Designing a nanobody against the tail terminator

The target is the tail terminator, or possibly one domain of it: MEAPITFPDVERLIIDNLKFRSEFAGVEIDNRPAADFDGKRKAVLVSRTGGAWVDDLHLDQPLVELEVYGPDKTAAHALSLLVRTALLQLRGTVYGSAVVHDVVETEAVRWFPDFNRPGANRYRTTVWLALRPVS

The starting nanobody, numbered sequentially rather than by an antibody scheme: QVQLQESGGGLVQPGGSLRLSCAASGLTYRANGMSWYRQAPGKERELVATTFSGFDLIQYADSVKGRFTISRDNAKNTVSLQMNSLKPEDTAVYYCNLYAVRGRDEEEYWGQGTQVTVSS

Here is the predicted structure of the unmutated complex.
Amino acid sequence: MEAPITFPDVERLIIDNLKFRSEFAGVEIDNRPAADFDGKRKAVLVSRTGGAWVDDLHLDQPLVELEVYGPDKTAAHALSLLVRTALLQLRGTVYGSAVVHDVVETEAVRWFPDFNRPGANRYRTTVWLALRPVS
Amino acid sequence: QVQLQESGGGLVQPGGSLRLSCAASGLTYRANGMSWYRQAPGKERELVATTFSGFDLIQYADSVKGRFTISRDNAKNTVSLQMNSLKPEDTAVYYCNLYAVRGRDEEEYWGQGTQVTVSS
Repeated sequence: MEAPITFPDVERLIIDNLKFRSEFAGVEIDNRPAADFDGKRKAVLVSRTGGAWVDDLHLDQPLVELEVYGPDKTAAHALSLLVRTALLQLRGTVYGSAVVHDVVETEAVRWFPDFNRPGANRYRTTVWLALRPVS
Repeated sequence: QVQLQESGGGLVQPGGSLRLSCAASGLTYRANGMSWYRQAPGKERELVATTFSGFDLIQYADSVKGRFTISRDNAKNTVSLQMNSLKPEDTAVYYCNLYAVRGRDEEEYWGQGTQVTVSS
């Protein structure tokens, strides 16, 4: 058995890619909310919620949830559609020791109320990625 | 509800061939992986081959490369494992495994297994 392959943090992969894009200028993109975040401004939260890392396959297949906020419902929805497009465009990108082989949308953009932040506007989408080693 | 049924196991001489099949019912298909694992007596279950239809990706354990071929029939919701040039060390119970993602939920299913015995 060869030693396990180390894959990069997929949350960082997505955050770094999205922050690079001009359509997200002024959007807070992170894997945790700011300390006083009330959910009423443009933001994207990136969370790995699952997916198997199989040592013998040299593959990571993370399941990633994107939460998208805006100052009103229309703005949050519009931003979520831009996020969806950007996620699908990750295919073929290289990040550290990995290449994004594929990205599959498993949950379409949907309204997802944030009961911990009254009056916030949140949409959610979920993607499943295949990460392979560069070589 | 997804159920997996393996078939095609049996007794074969060294150098022989067998074809395993796994039929999945209760369909959960968009982006999923179907795999074959095996477990010999007294050993841990090990991966043999996998296919990810959602990613168009196929991978094999080093010990079976060139001898085993995994294939998938999406119309029949089956995955098959063609095993050629069989060796005594391939003797094991072979298990079908399905990994599926529906929305934000992950699901994993196992078949009951089928015995493969390679012996003269």

All structures and binding effects here were computed, not measured.

The first mutant combined G54→Y in the binder's CDR2 with Y99→R, G103→S and E106→R in CDR3. Per the predictions, the set badly compromised binding. The binder's Y99 had rested against the target's W128, G103 had hydrogen-bonded to target T106, and E106 had lain along target G50 and L63, while G54 only grazed the surface. The mutant could not be placed reliably, and no one mutation could be blamed. The starting design remained the incumbent, the best so far.

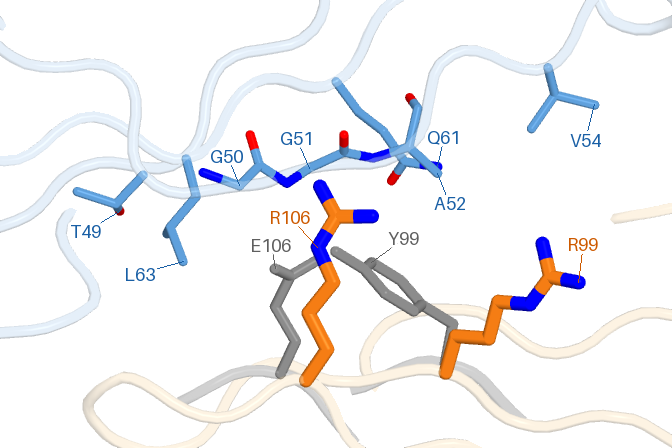
E106→R and Y99→R overlaid on the earlier pose near target G50, G51 and L63, with old side chains in gray, new ones in orange and target residues in blue. Each close-up shows one of several predicted models, with close polar atoms joined by dashes; the text follows the consensus of the predictions, so the two can differ.

F55→S, in CDR2, made the binder less sticky toward the target in the prediction. The phenylalanine had covered a broad patch made of the target's D102, V104, W128, L129 and A130. With serine there, no convincing complex emerged, probably because a small polar side chain could not cover so much largely nonpolar surface. F55 stayed.

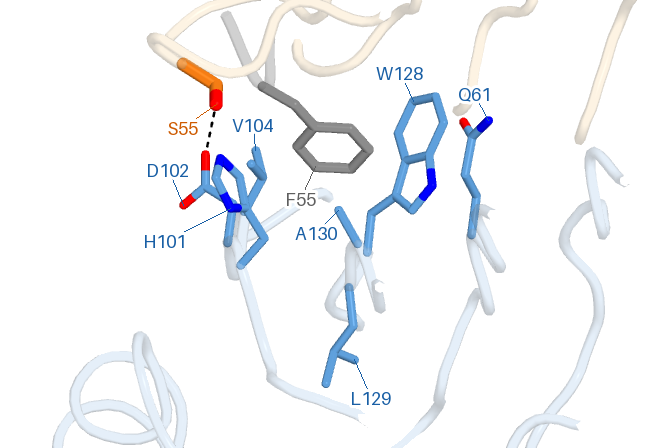
F55→S beside target D102, V104, W128, L129 and A130.

For R104→P in CDR3, the predicted verdict on binding was much worse. The arginine had formed a salt bridge with the target's E65 and leaned against the target's R124, despite their shared positive charge. Proline left the binding mode uncertain. It has no polar group to offer E65 and it restricts the backbone, either of which may have mattered. The mutation was dropped.

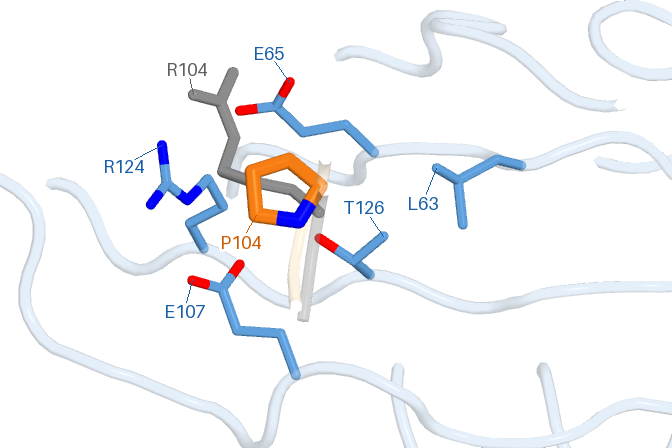
R104→P overlaid on the earlier pose near target E65, R124 and T126.

N32→Y, in CDR1, gave a better predicted binder and became the incumbent. Both asparagine and tyrosine only brushed the target's W128, so direct contact explained little. The gain appeared elsewhere, in a backbone hydrogen bond from the binder's D56 to the target's H101. The larger ring may have helped settle the neighboring loops.

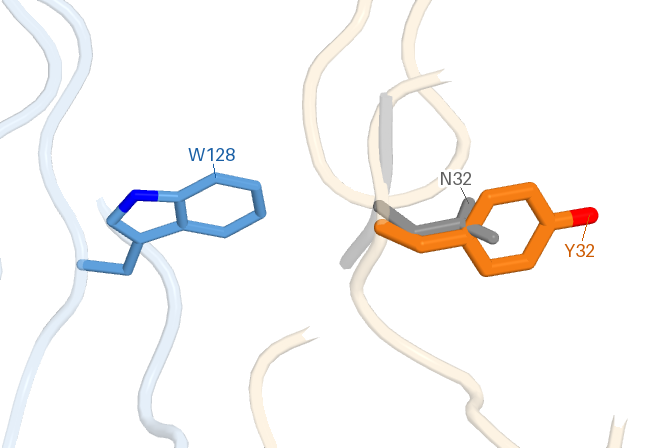
N32→Y near target W128.

Where F52→H was made in CDR2, predicted affinity fell sharply. The incumbent's phenylalanine had nestled against the target's L59, Q61 and W128, whereas the mutant had no dependable fit. Histidine is also a flat ring, but it is smaller and more polar, and its nitrogens usually need hydrogen-bond partners when buried. The site seemed to prefer a nonpolar ring, and F52 was kept.

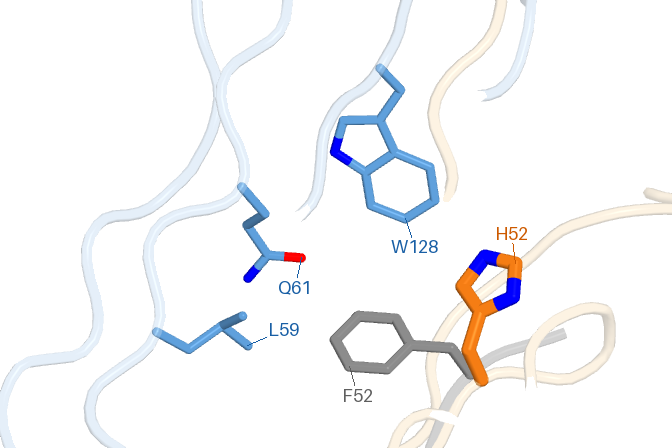
F52→H overlaid on the earlier pose beside target L59, Q61 and W128.

The E107→Y mutant, altered in CDR3, was predicted to bind far better. Neither residue made lasting contact with the target, so the contacts did not account for the gain. Removing a negative charge or changing how the loop was supported were possible explanations. The new incumbent carried both Y32 and Y107.

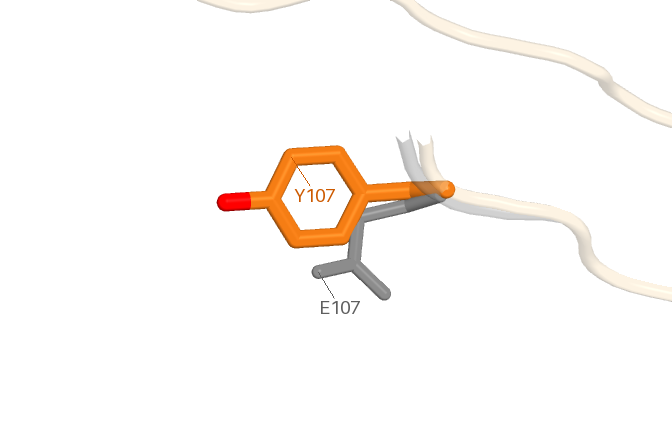
E107→Y, with no target residue close enough to be drawn.

According to the calculations, G103→T in CDR3 weakened binding. Threonine preserved the glycine's backbone hydrogen bonding with the target's T106 and even added a contact with the target's E107. The loss was therefore not evident from the contacts, though a branched residue may have strained a bend that glycine adopts easily. The incumbent kept G103.

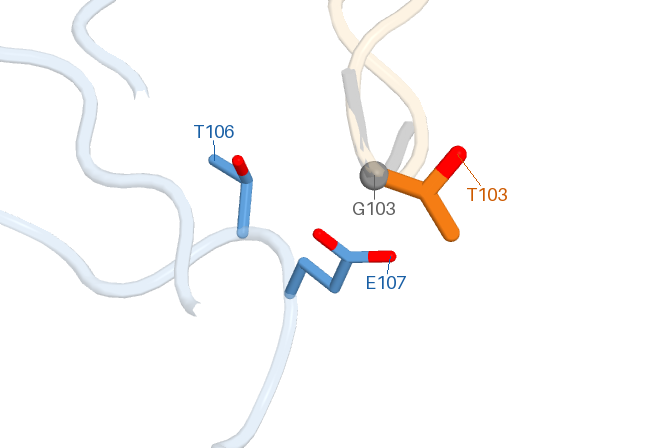
G103→T beside target T106 and E107.

E106→Q left the binder less sticky in the model and was also set aside. This CDR3 glutamate had touched the target's G50 and L63 and hydrogen-bonded to the backbone of target G51. Glutamine held on to G50 and G51 but lost L63, and the binder's framework L47 lost contact with the target's V54. A charged carboxylate may have anchored the loop to that backbone more firmly than a neutral amide did.

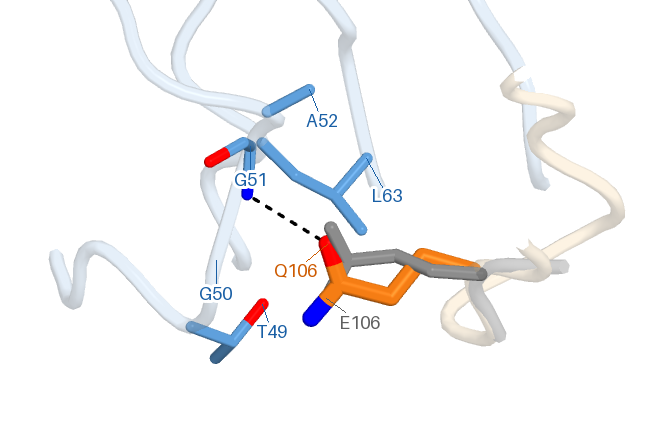
E106→Q near target G50, G51 and L63.

The computed binding verdict for V101→A, in CDR3, was far worse. Valine had spanned the target's L63, T106 and W128. Alanine still reached L63 and T106 but fell short of W128, and the binder's R104 no longer rested against the target's R124. Trimming the side chain probably left a gap in the middle of the interface, so V101 stayed.

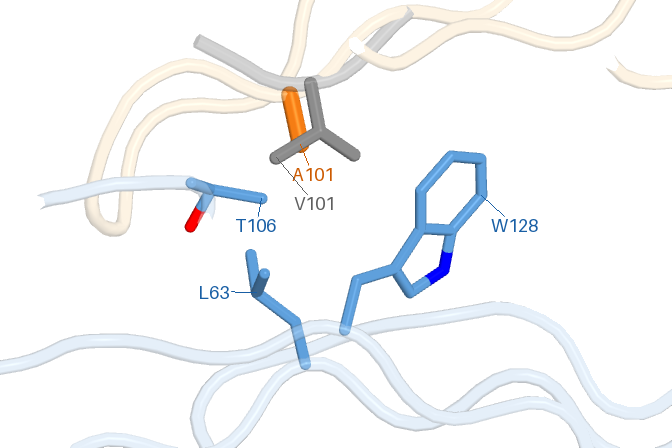
V101→A among target L63, T106 and W128.

E108→Q brought essentially no change in predicted binding. This CDR3 position had no consistent contact with the target in either form, and its charge seemed to matter little. The incumbent stood.

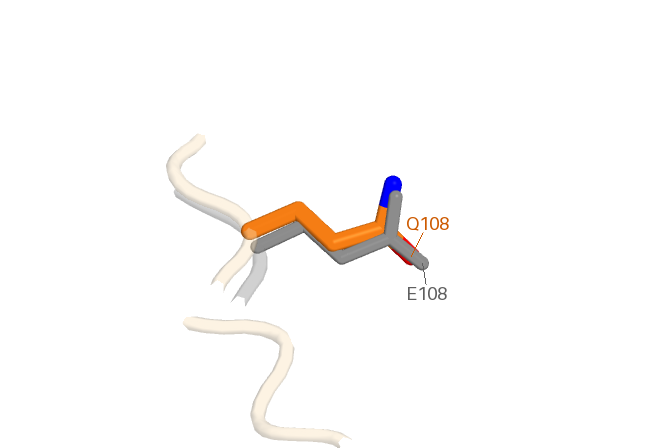
E108→Q, with no target residue near enough to show.

With A31→L and Y32→F in CDR1, S53→R in CDR2 and V101→Y in CDR3, modelled affinity dropped steeply. The binder's A31 and V101 had both sat against the target's W128, with Y32 at its edge and S53 making no regular contact. No trustworthy complex was found. Larger side chains at 31 and 101 could have crowded the tryptophan, but the mutations were not separated, and none was kept.

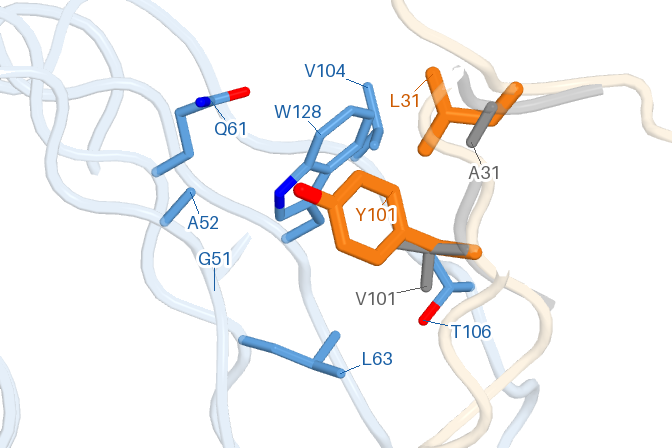
V101→Y and A31→L overlaid on the earlier pose near target L63, T106 and W128.

The Y32→R mutant was expected to bind much worse. The tyrosine had only skimmed the target's W128, yet with arginine the binder had no well-defined position on the target. So slight a contact hardly explained this. A flexible, charged side chain may have been unable to support the binder's loops as the ring did. Y32 remained.

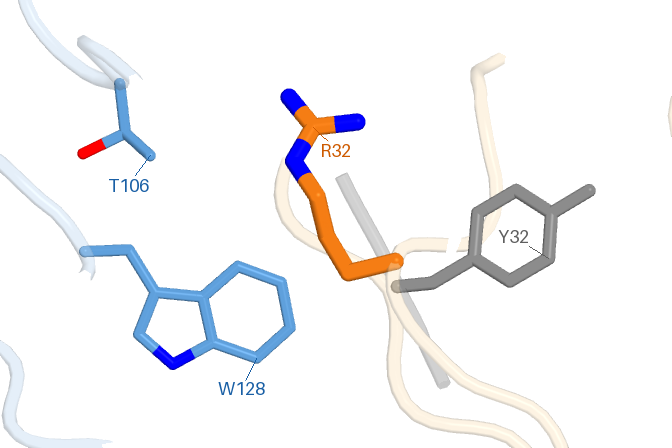
Y32→R overlaid on the earlier pose near target T106 and W128.

The next mutant joined Y32→R to F52→L, F55→R and E106→I. Per the predictions, this severely compromised binding. It removed both CDR2 rings from around the target's W128, along with the side chain that hydrogen-bonded to target G51, and it could not be docked with any certainty. Y32→R had been very damaging alone, so the result said little about the other mutations. The incumbent was unchanged.

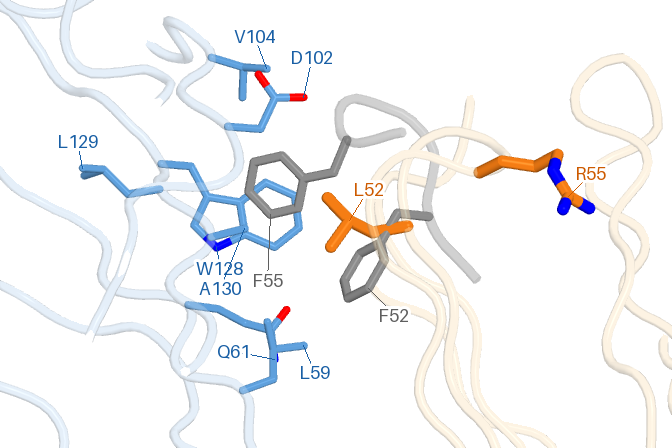
F55→R and F52→L overlaid on the earlier pose near target L59, Q61, V104 and W128.

Y32→I rendered the modelled binder far less sticky. Isoleucine actually made fuller contact with the target's W128 than tyrosine had, and the binder's R104 pressed closer to target E65. But the binder's A31 lost target W128, its L47 lost target V54, and its F55 lost target D102. Closer contact at one spot seemed to come at the expense of the surrounding fit, and tyrosine was retained.

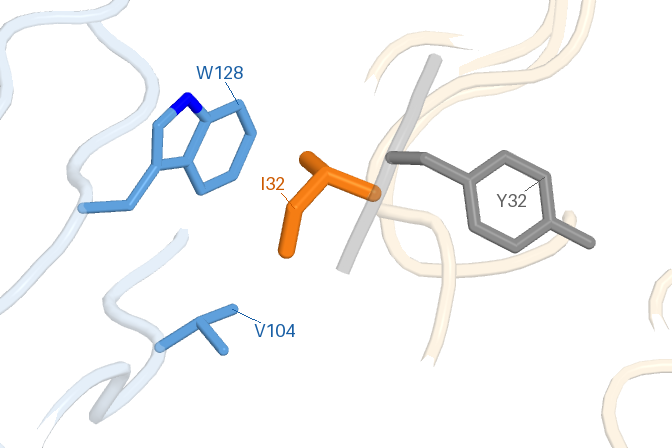
Y32→I near target V104 and W128.

For V101→L, the predicted binding verdict was much worse. Leucine touched the same target residues as valine, L63, T106 and W128, so the contacts alone offered no explanation. Since alanine had also fared badly, the site probably called for valine's particular size and branching. V101 stayed.

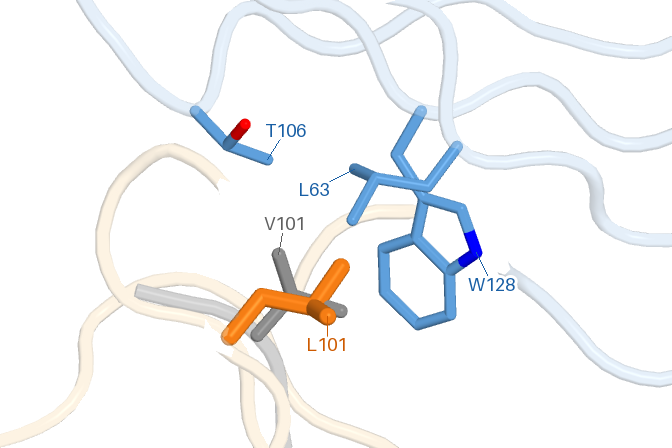
V101→L among target L63, T106 and W128.

G33→S in CDR1, G54→V in CDR2, and R104→S and E108→Q in CDR3 together gave a better predicted binder, and all were carried into the new incumbent. The binder's V54 settled against the target's V104 and W128, where glycine had offered almost nothing. S104 traded the arginine's salt bridge for hydrogen bonds to target E65 and T126, and no longer put a positive charge beside target R124. S33, like the glycine before it, only grazed W128, and Q108 stayed clear of the target.

Elsewhere, the binder's R30 gained a hydrogen bond to the backbone of target E105, while the binder's L57 lost contact with target R132. The new contacts at 54 and 104 were plausible sources of the gain, but neither mutation was tested alone. E108→Q had been neutral by itself.

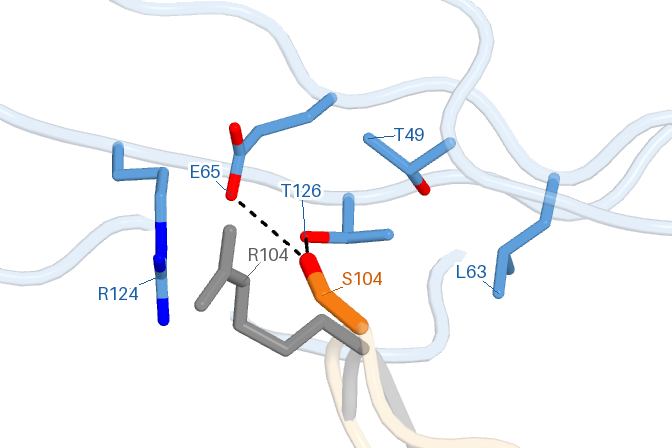
R104→S near target E65, R124 and T126.

When Y32→H, D56→F, Y99→D and E106→D were made together, predicted affinity fell a long way. The binder adopted a different pose. Its H32 now lay against the target's H101, D102 and W128 and hydrogen-bonded to D102, while F56 lacked the aspartate's hydrogen bond to H101. D99 bonded to target H101 instead of touching W128, and D106 left target G50, G51 and L63 for a salt bridge with R132. The new polar contacts apparently did not make up for the old arrangement, and the incumbent held.

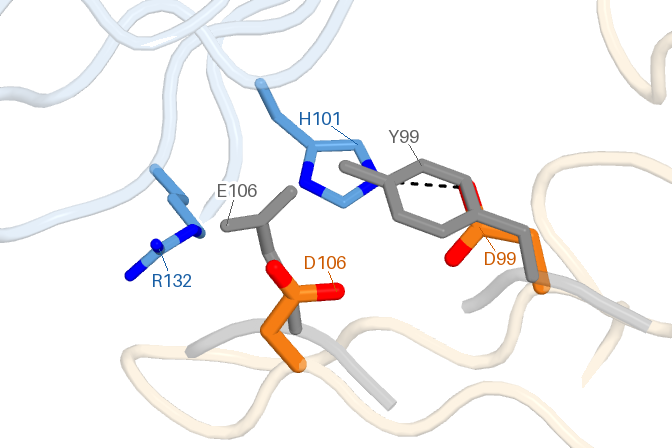
E106→D and Y99→D near target H101 and R132, with the old binder overlaid on the new pose.

The best design overall therefore carried N32→Y, G33→S, G54→V, R104→S, E107→Y and E108→Q. It was predicted to bind far better than the starting nanobody, with a confidently modelled interface.

Its sequence: QVQLQESGGGLVQPGGSLRLSCAASGLTYRAYSMSWYRQAPGKERELVATTFSVFDLIQYADSVKGRFTISRDNAKNTVSLQMNSLKPEDTAVYYCNLYAVRGSDEYQYWGQGTQVTVSS

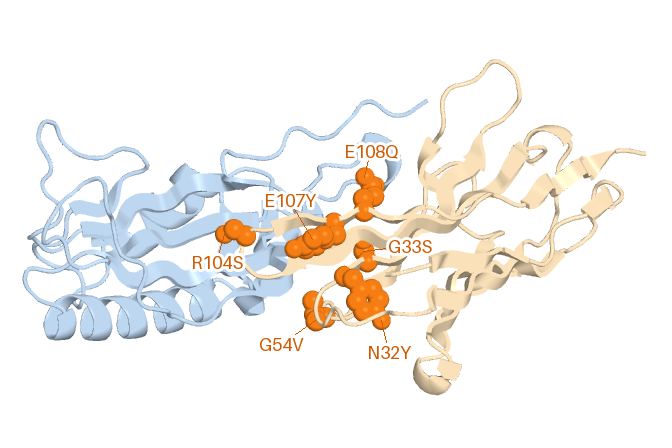
The final complex, with the target in pale blue, the binder in pale orange and the side chains that differ from the start as orange spheres.

The predictions favored a snug, nonpolar surround for the target's W128 and the nearby strands, supplied by the binder's A31, F52, V54, F55, Y99 and V101. Single mutations supported phenylalanine at 52 and 55 over the polar replacements tried, and valine at 101 over both a smaller and a larger side chain. At the margin, the binder's L47 and L57 lay against the target's L57 and L59, respectively.

Around that core, the predictions favored glycine at binder position 103 for backbone pairing with target T106, and glutamate at 106 for the backbone of target G51. Serine at 104 suited target E65 and T126, although it, like V54, was only tested in combination. Tyrosine was preferred at 32 and 107 despite little or no direct contact. The changes to avoid were polar substitutes for the CDR2 rings, resizing V101, threonine at 103, proline at 104, glutamine at 106, and arginine or isoleucine at 32.